Engineer: The target is a putative bacterial pterin-4-alpha-carbinolamine dehydratase.

Target sequence: MSNYSEKVCEACQPDADPATKEEINEFLSGNSDWQLIESDAKKKIERTYKFKNFRDALEFTNLVGEVAEVEGHHPQIVTEWGSVLVSWWSHKINNIHLNDLILAARCDQRFRKFQG

Starting binder sequence: GPPGRRLVVPIEADEDGNVVVEFNKYDEDAENPDEPYETVTATFPAKLSEAQRAELQRIADEAVRLGVDDYRDAIDILRDAIRRMQ

Predicted starting complex, target first:
């Protein structure tokens, strides 16, 4: 369907609209390793990436960091032996912004390095 | 999980037909033990029949019975199950 990694991020101001339900559904349908998570009236998208060791997990963590630095927008990253949890949401609106979907898709592109 | 805690994982479909999984955590020692102290909802982009959702429910219940108490571990199990159903 739509390739979110190719979309252009826009500035997220405090009054920006959240990603629409339609945008979220479209993203999830095309990026099915991600889940929409709701807790404490907050929404985010989240994926756990699996690796064969800690070294690869740490390398991927740094690639996620590069994705975040390009746009100046940063996720939560939890790195453990064999896994990296990545959570995207926008603090300014306390919700999911279109940029979160775009950056999540770009993380998936970086993960291809590890998928044989 | 810690003694006295349990996870209840009802599975439904939303208005768009997506699979919605609710992770309700209870503590028998809490001030109000009949209410969850934490609820997390995960939405999966899958369209399952009633029979498939019932099978997914059985898988979730078995995972909880076997000791899964973190919603992210449960998500991994359920996502793999959904993929096998499709």
């Amino acid at each position: 369907m739509s390739n979110y990694s190719e979309k252009v991020c826009e500035a997220c101001q405090p009054d920006a609209d959240p990603a629409t339900k339609e945008e979220i559904n479209e993203f999830l349908s095309g990026n099915s390793d991600w889940q929409l998570i709701e807790s404490d009236a907050k929404k985010k998208i989240e994926r756990t990436y699996k690796f064969k060791n800690f070294r690869d997990a740490l390398e991927f963590t740094n690639l996620v960091g590069e994705v975040a630095e390009v746009e100046g927008h940063h996720p939560q990253i939890v790195t453990e032996w064999g896994s990296v949890l990545v959570s995207w949401w926008s603090h300014k609106i306390n919700n999911i912004h279109l940029n979160d979907l775009i950056l999540a898709a770009r993380c998936d592109q970086r993960f291809r390095k590890f998928q044989g | 999980g810690p003694p006295g805690r349990r996870l209840v994982v009802p599975i439904e479909a939303d208005e768009d037909g997506n699979v919605v999984v609710e992770f309700n955590k209870y503590d028998e020692d809490a001030e109000n033990p009949d209410e969850p102290y934490e609820t997390v909802t995960a939405t999966f982009p899958a369209k399952l029949s009633e029979a498939q959702r019932a099978e997914l429910q059985r898988i979730a219940d078995e995972a909880v019975r076997l000791g899964v108490d973190d919603y992210r571990d449960a998500i991994d199990i359920l996502r793999d199950a959904i993929r096998r159903m499709q």

Analyst: All structures and outcomes here are computed predictions, plausible but not confirmed by measurement.

Engineer: The first step makes two binder swaps, V40I in strand 4 and R79K in helix 2. What happens?

Analyst: V40 only grazes target I37, E38 and S39, as R79 does target S32, D33 and Q35. The variant is a better predicted binder and becomes the reference, the design that later steps build on and are compared with. I40 stays in light contact, while K79 hydrogen-bonds to the backbone of target D33. That bond may explain the gain, though neither swap is isolated.

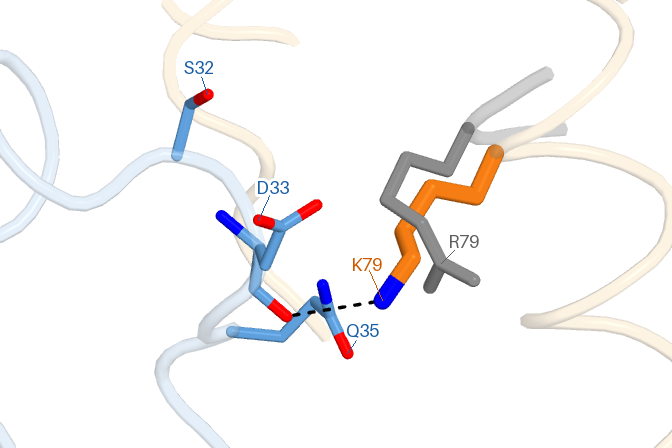
R79K near target S32, D33 and Q35, with the old side chain gray, the new one orange and target residues blue. Each close-up shows one of several predicted models, with close polar atoms joined by dashes; the description keeps to bonds found in a majority of the models.

Engineer: What about P45V? That strand 4 proline rests against target L28 and S32.

Analyst: The predicted effect is neutral, so proline stays. Valine meets target L28 and S29, and probably offers a similar small nonpolar surface to that helix.

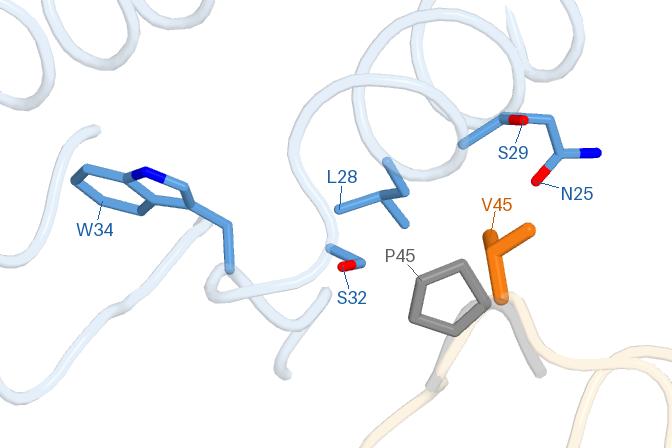
P45V beside target N25, L28, S29, S32 and W34.

Engineer: D16L replaces a loop aspartate that forms a salt bridge with target K21 and a hydrogen bond with target N25. How does it fare?

Analyst: It roughly matches the reference in silico and is not kept. Leucine lies against target N25, and binder I75 loses its contact with target Q35. The aspartate's polar bonds seem to add little, perhaps because water competes for them.

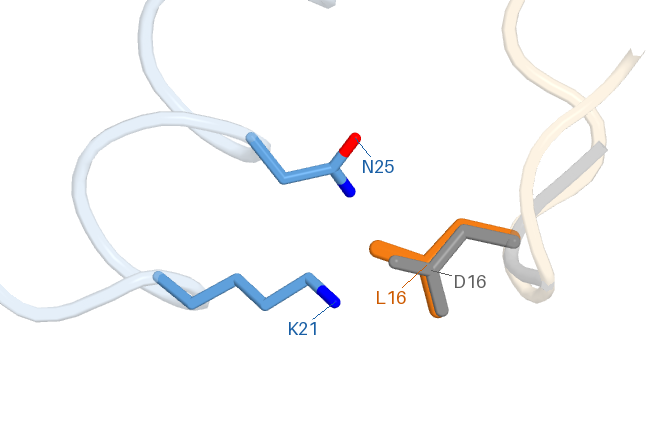
D16L with target K21 and N25.

Engineer: And E15R, I40L and A42Q together?

Analyst: Loop residue E15 pairs with the charge of target K21. In strand 4, I40 brushes target I37 through S39, and A42 brushes target L36 and I37. This variant is expected to be a far weaker binder. It cannot be placed reliably on the target, so there are no contacts to show which swap is responsible.

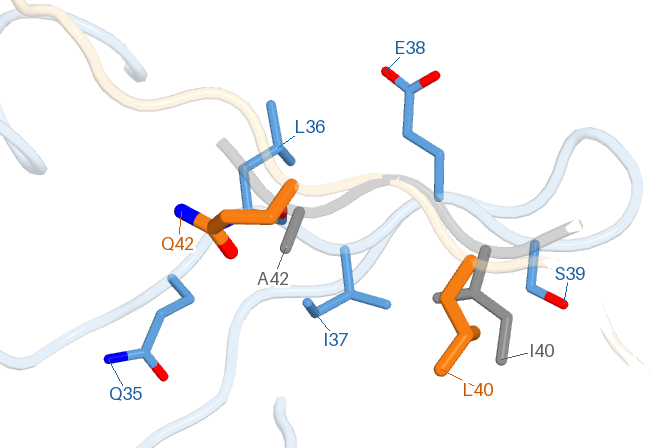
A42Q and I40L with target Q35, L36, I37, E38 and S39.

Engineer: What does A42F do alone, starting from that light contact with target L36 and I37?

Analyst: The predicted effect is strongly negative, even though phenylalanine packs against target I37. Its binder neighbours T41 and T43 form backbone hydrogen bonds with target E38 and L36, pairing strand with strand. A bulky ring between them probably strains that close fit.

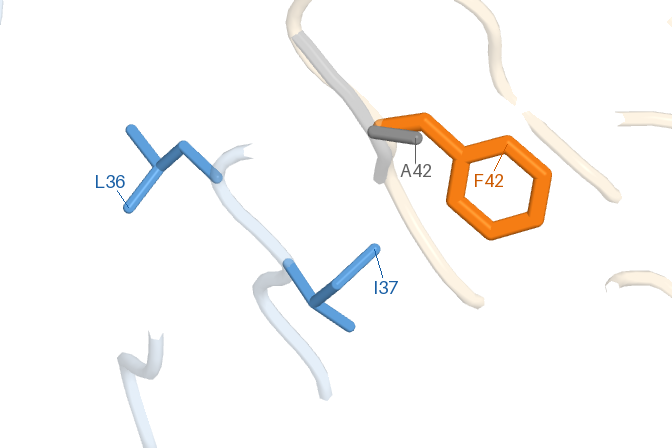
A42F next to target L36 and I37.

Engineer: How about Y71F with R72F, in helix 2?

Analyst: Y71 sits against target I37 and hydrogen-bonds to target E46. R72 forms a salt bridge with that glutamate, touches target L85 and lies near the like charge of target K44. The pair underperforms badly in silico. F71 has no stable contact and F72 keeps only L85, although binder T39 gains a backbone hydrogen bond to target S39 and binder I40 settles against target I37. Neither phenylalanine can hydrogen-bond to E46, a plausible cause that cannot be pinned on either swap.

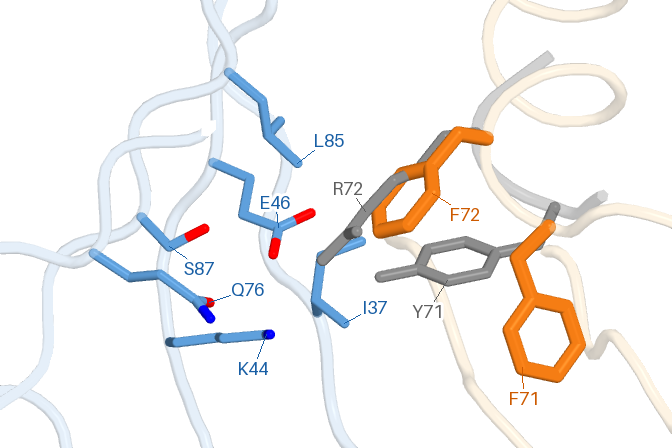
R72F and Y71F among target I37, K44, E46, Q76, L85 and S87.

Engineer: T41W changes the strand 4 residue whose backbone bonds to that of target E38. What follows?

Analyst: Predicted binding is about the same, and threonine stays. Tryptophan keeps the backbone bond and lies across target E38 and S39, while binder E15 adds packing against target K21. There appears to be room for bulk here, but little reward.

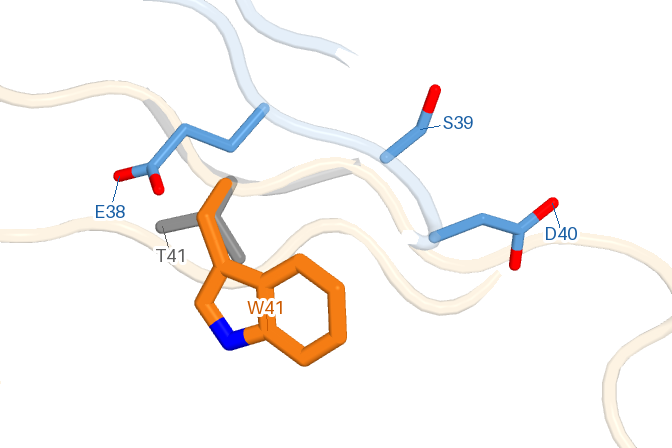
T41W with target E38, S39 and D40.

Engineer: What of A42E with K79E? A42 skims target L36 and I37, and K79 bonds to the backbone of target D33.

Analyst: That is a much poorer predicted binder, with no dependable binding position. Glutamate may crowd position 42, and at 79 it cannot donate lysine's hydrogen bond and may repel target D33. Either or both could be responsible.

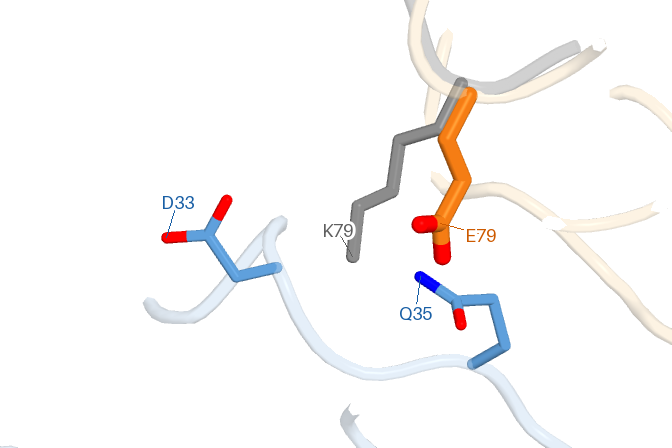
K79E near target D33 and Q35, with the variant laid onto the earlier design's pose.

Engineer: Suppose the binder takes D16S, E38K and A42R?

Analyst: D16 bonds to target K21 and N25, the binder's E38 just reaches target S39, and A42 grazes target L36 and I37. The predicted effect is large and negative, and the binder docks differently. S16 has no lasting contact, and K38 rests on target S39. R42 forms a salt bridge with target D33 and hydrogen-bonds to target Q35 and the S32 backbone. Those new bonds may come at the cost of a better overall arrangement, though the swaps cannot be separated.

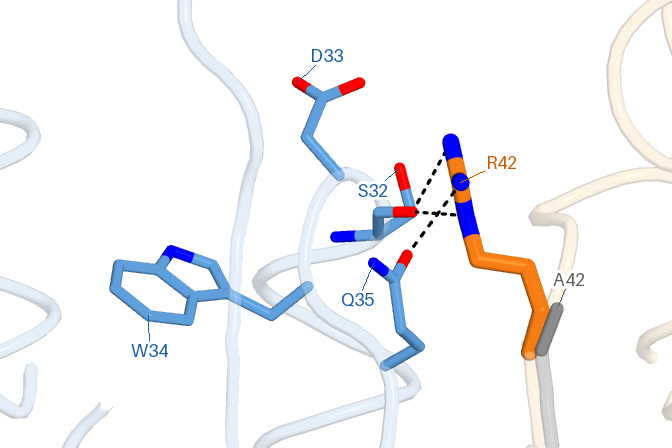
A42R with target S32, D33, W34 and Q35, with the old binder laid onto the new pose.

Engineer: What does T41N do, where the backbone pairs with target E38?

Analyst: It performs much like the reference in silico and is not adopted. The backbone bond persists, as with tryptophan, suggesting that the main chain does the work here.

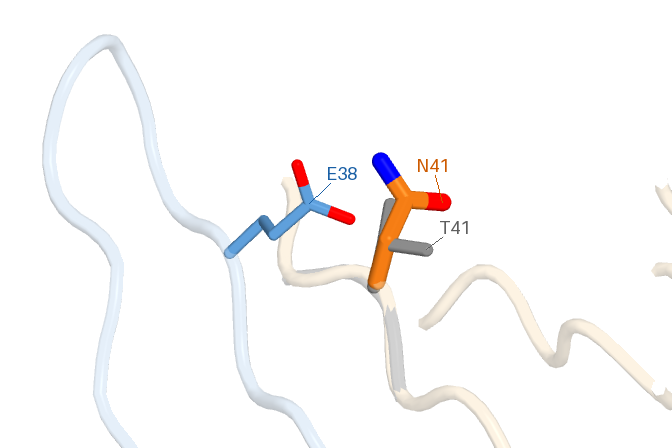
T41N opposite target E38.

Engineer: And A42L with Y71W? A42 lightly touches target L36 and I37, while Y71 contacts target I37 and bonds to target E46.

Analyst: The result is expected to be a much weaker binder. Both new side chains press on I37, but position 71 loses its bond to E46. Target Q35 gains a hydrogen bond from binder K79 and loses its packing with binder I75. Crowding at 42 and the missing tyrosine hydroxyl are both reasonable suspects.

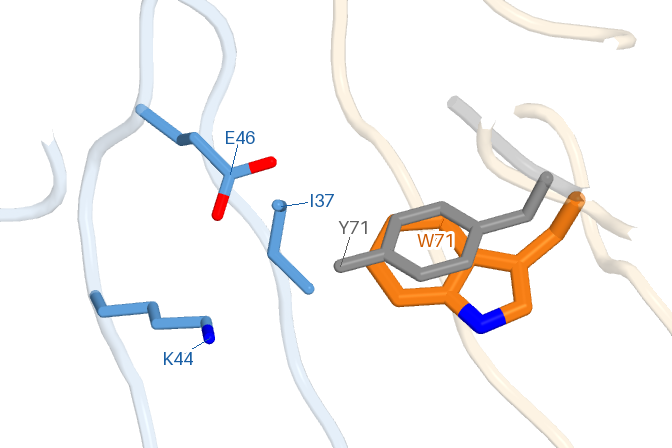
Y71W with target I37, K44 and E46.

Engineer: How do D16S, P45Q and R72P fare as a set?

Analyst: D16 bonds to target K21 and N25, P45 rests on target L28 and S32, and R72 engages target E46 and L85. The set underperforms in silico. Q45 meets target L28 and S29, but S16 and P72 hold no steady contact. Binder N18 loses its bond to target N25, while binder Y71 gains packing against target E46. Proline may disturb helix 2, although its share is uncertain.

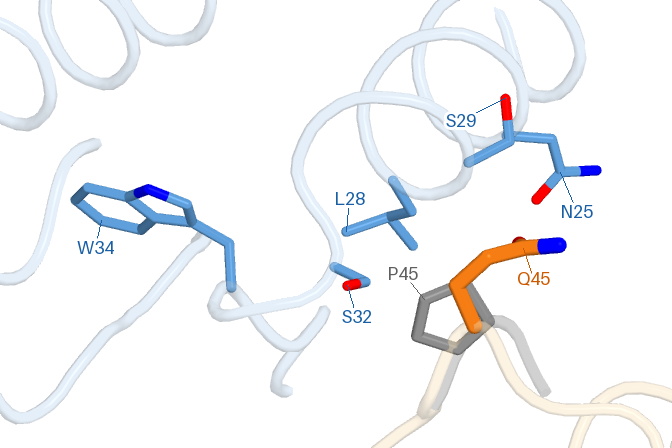
P45Q beside target N25, L28, S29, S32 and W34.

Engineer: What about N18F, E22G and D29N?

Analyst: N18, in strand 3, hydrogen-bonds to target N25. E22 in the same strand and D29 in a loop have no regular partner on the target. The predicted effect is positive, and all three swaps enter the reference. F18 lies against target N25, G22 and N29 remain unengaged, and binder T39 gains a backbone hydrogen bond to target S39. The ring may help by covering part of the target helix, but the other swaps could act indirectly.

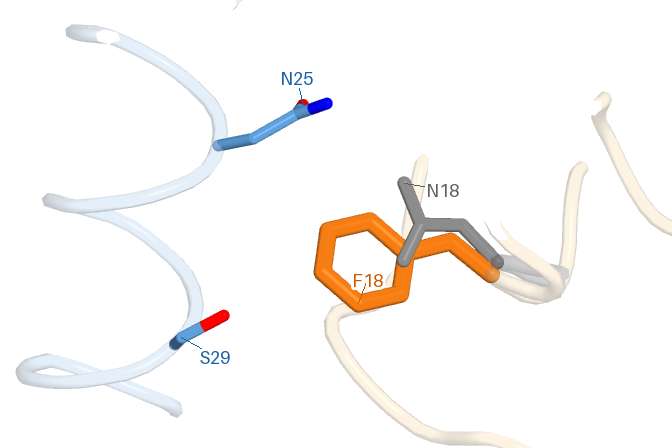
N18F with target N25 and S29.

Engineer: F18Y adds a hydroxyl to that ring against target N25. What is the effect?

Analyst: It gives a poorer predicted binder, so F18 stays. Tyrosine still contacts N25, but binder D16 loses its hydrogen bond to that residue. Since D16L gives up the same bond without penalty, an awkward fit for the polar hydroxyl seems the likelier reason.

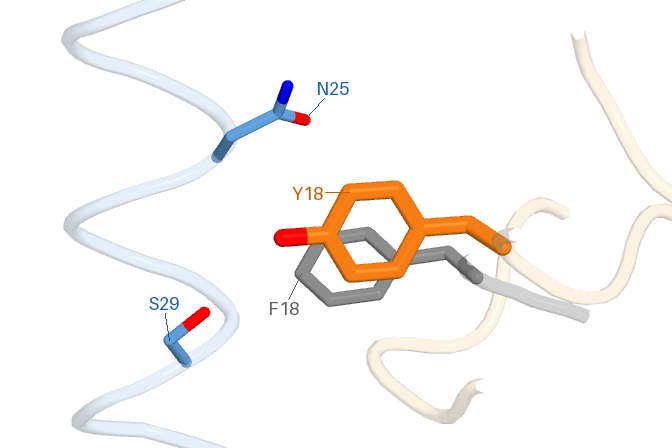
F18Y with target N25 and S29.

Engineer: How does the binder respond to F44D, R72Y and K79A?

Analyst: F44, in strand 4, leans on target Q35. R72 engages target E46 and L85, and K79 touches target D33 and bonds to its backbone. The variant greatly underperforms in silico, and its placement is too uncertain to give contacts. Altering several supports at once, while adding a negative charge to the pairing strand, may be too much.

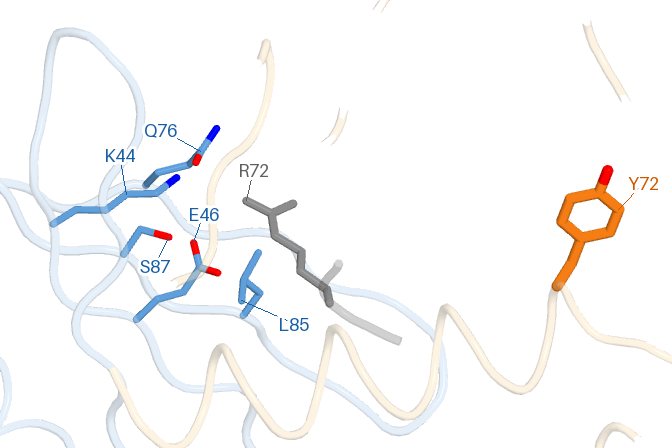
R72Y near target K44, E46, Q76, L85 and S87, with the variant laid onto the earlier design's pose.

Engineer: And E12V, at a strand 2 position with no stable target contact?

Analyst: It outperforms the reference in silico and replaces it. V12 has no stable contact either. Elsewhere, binder F18 reaches target L28, P45 reaches target S29, and K79 bonds to the backbone of target S32, while D16 releases target K21 and N25. Valine suits strands and may steady the binder's sheet, but the contacts offer no direct explanation.

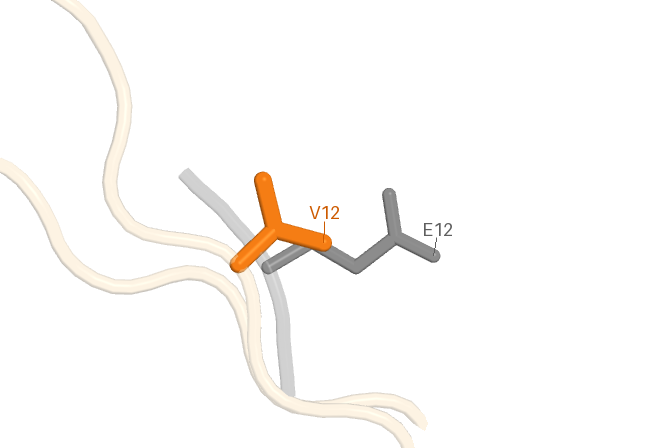
E12V, with no target residue close enough to be drawn.

Engineer: What happens with R72L, D76E and K79R in helix 2?

Analyst: R72 bridges to target E46 and touches target L85, D76 bridges to target K50, and K79 bonds to target Q35 and the S32 and D33 backbones. The predicted effect is neutral, so the reference stands. L72 keeps L85, and E76 keeps K50. R79 rests on target D33 and bonds to target Q35 and the S32 and W34 backbones. The salt bridge from 72 seems dispensable in this combination, perhaps because repulsion from target K44 disappears with it.

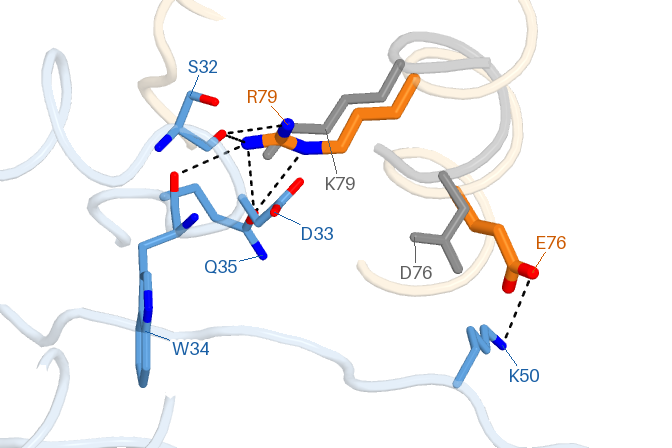
K79R and D76E with target S32, D33, W34, Q35 and K50.

Engineer: What about I40M with A42Y? I40 skims target I37 through S39, and A42 skims target L36 and I37.

Analyst: The pair makes a far poorer predicted binder. M40 remains in slight contact, and Y42 presses on target Q35 and I37. Binder T39 gains a backbone bond with target D40, but binder F44 loses target Q35, and binder Y71 loses target I37 and E46. The new tyrosine probably displaces those residues, which fits the outcome of A42F alone.

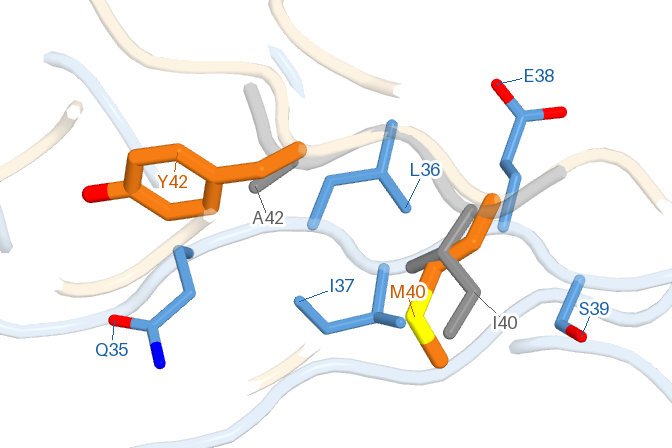
A42Y and I40M along target Q35, L36, I37, E38 and S39.

Engineer: Which design comes out best overall?

Analyst: The one carrying E12V, N18F, E22G, D29N, V40I and R79K. It is expected to be a much stronger binder than the starting design, and its interface is modelled with confidence.

Final binder sequence: GPPGRRLVVPIVADEDGFVVVGFNKYDENAENPDEPYETITATFPAKLSEAQRAELQRIADEAVRLGVDDYRDAIDILKDAIRRMQ

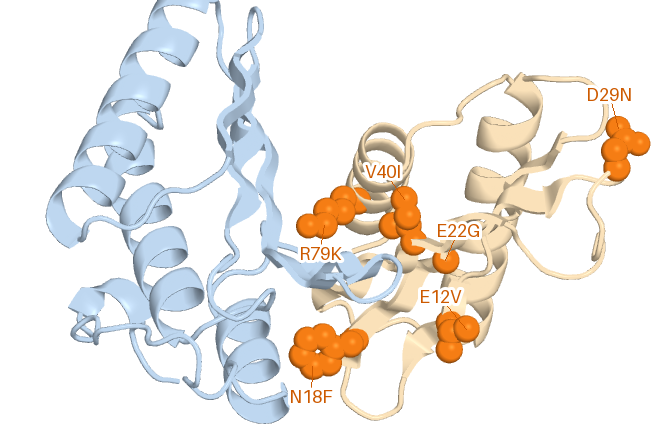
The whole final complex, with the target pale blue, the binder pale orange and side chains that differ from the start as orange spheres.

Engineer: So what does this target want from a binder?

Analyst: The predictions favor a binder strand paired with target L36 and E38 through the backbones of T43 and T41. The side chain at 41 can vary, while alanine is preferred at 42. Alongside, binder F44 covers target Q35. The target helix around N25, L28 and S29 suits nonpolar partners: phenylalanine at 18, and proline or valine at 45. Away from the interface, valine is favored over glutamate at 12.

In helix 2, the favored arrangement has Y71 against target I37 and bonded to E46, I75 against target Q35, and an acid at 76 facing target K50. Lysine or arginine at 79 donates hydrogen bonds to the target backbone around S32. Position 72 covers target L85 with arginine, or with leucine when combined with D76E and K79R.

The predictions argue against tyrosine at 18 and, less certainly, against removing both polar partners of target E46 or the donor at 79. Above all, they disfavor enlarging A42: every variant that does so is a far poorer predicted binder, even when it gains contacts.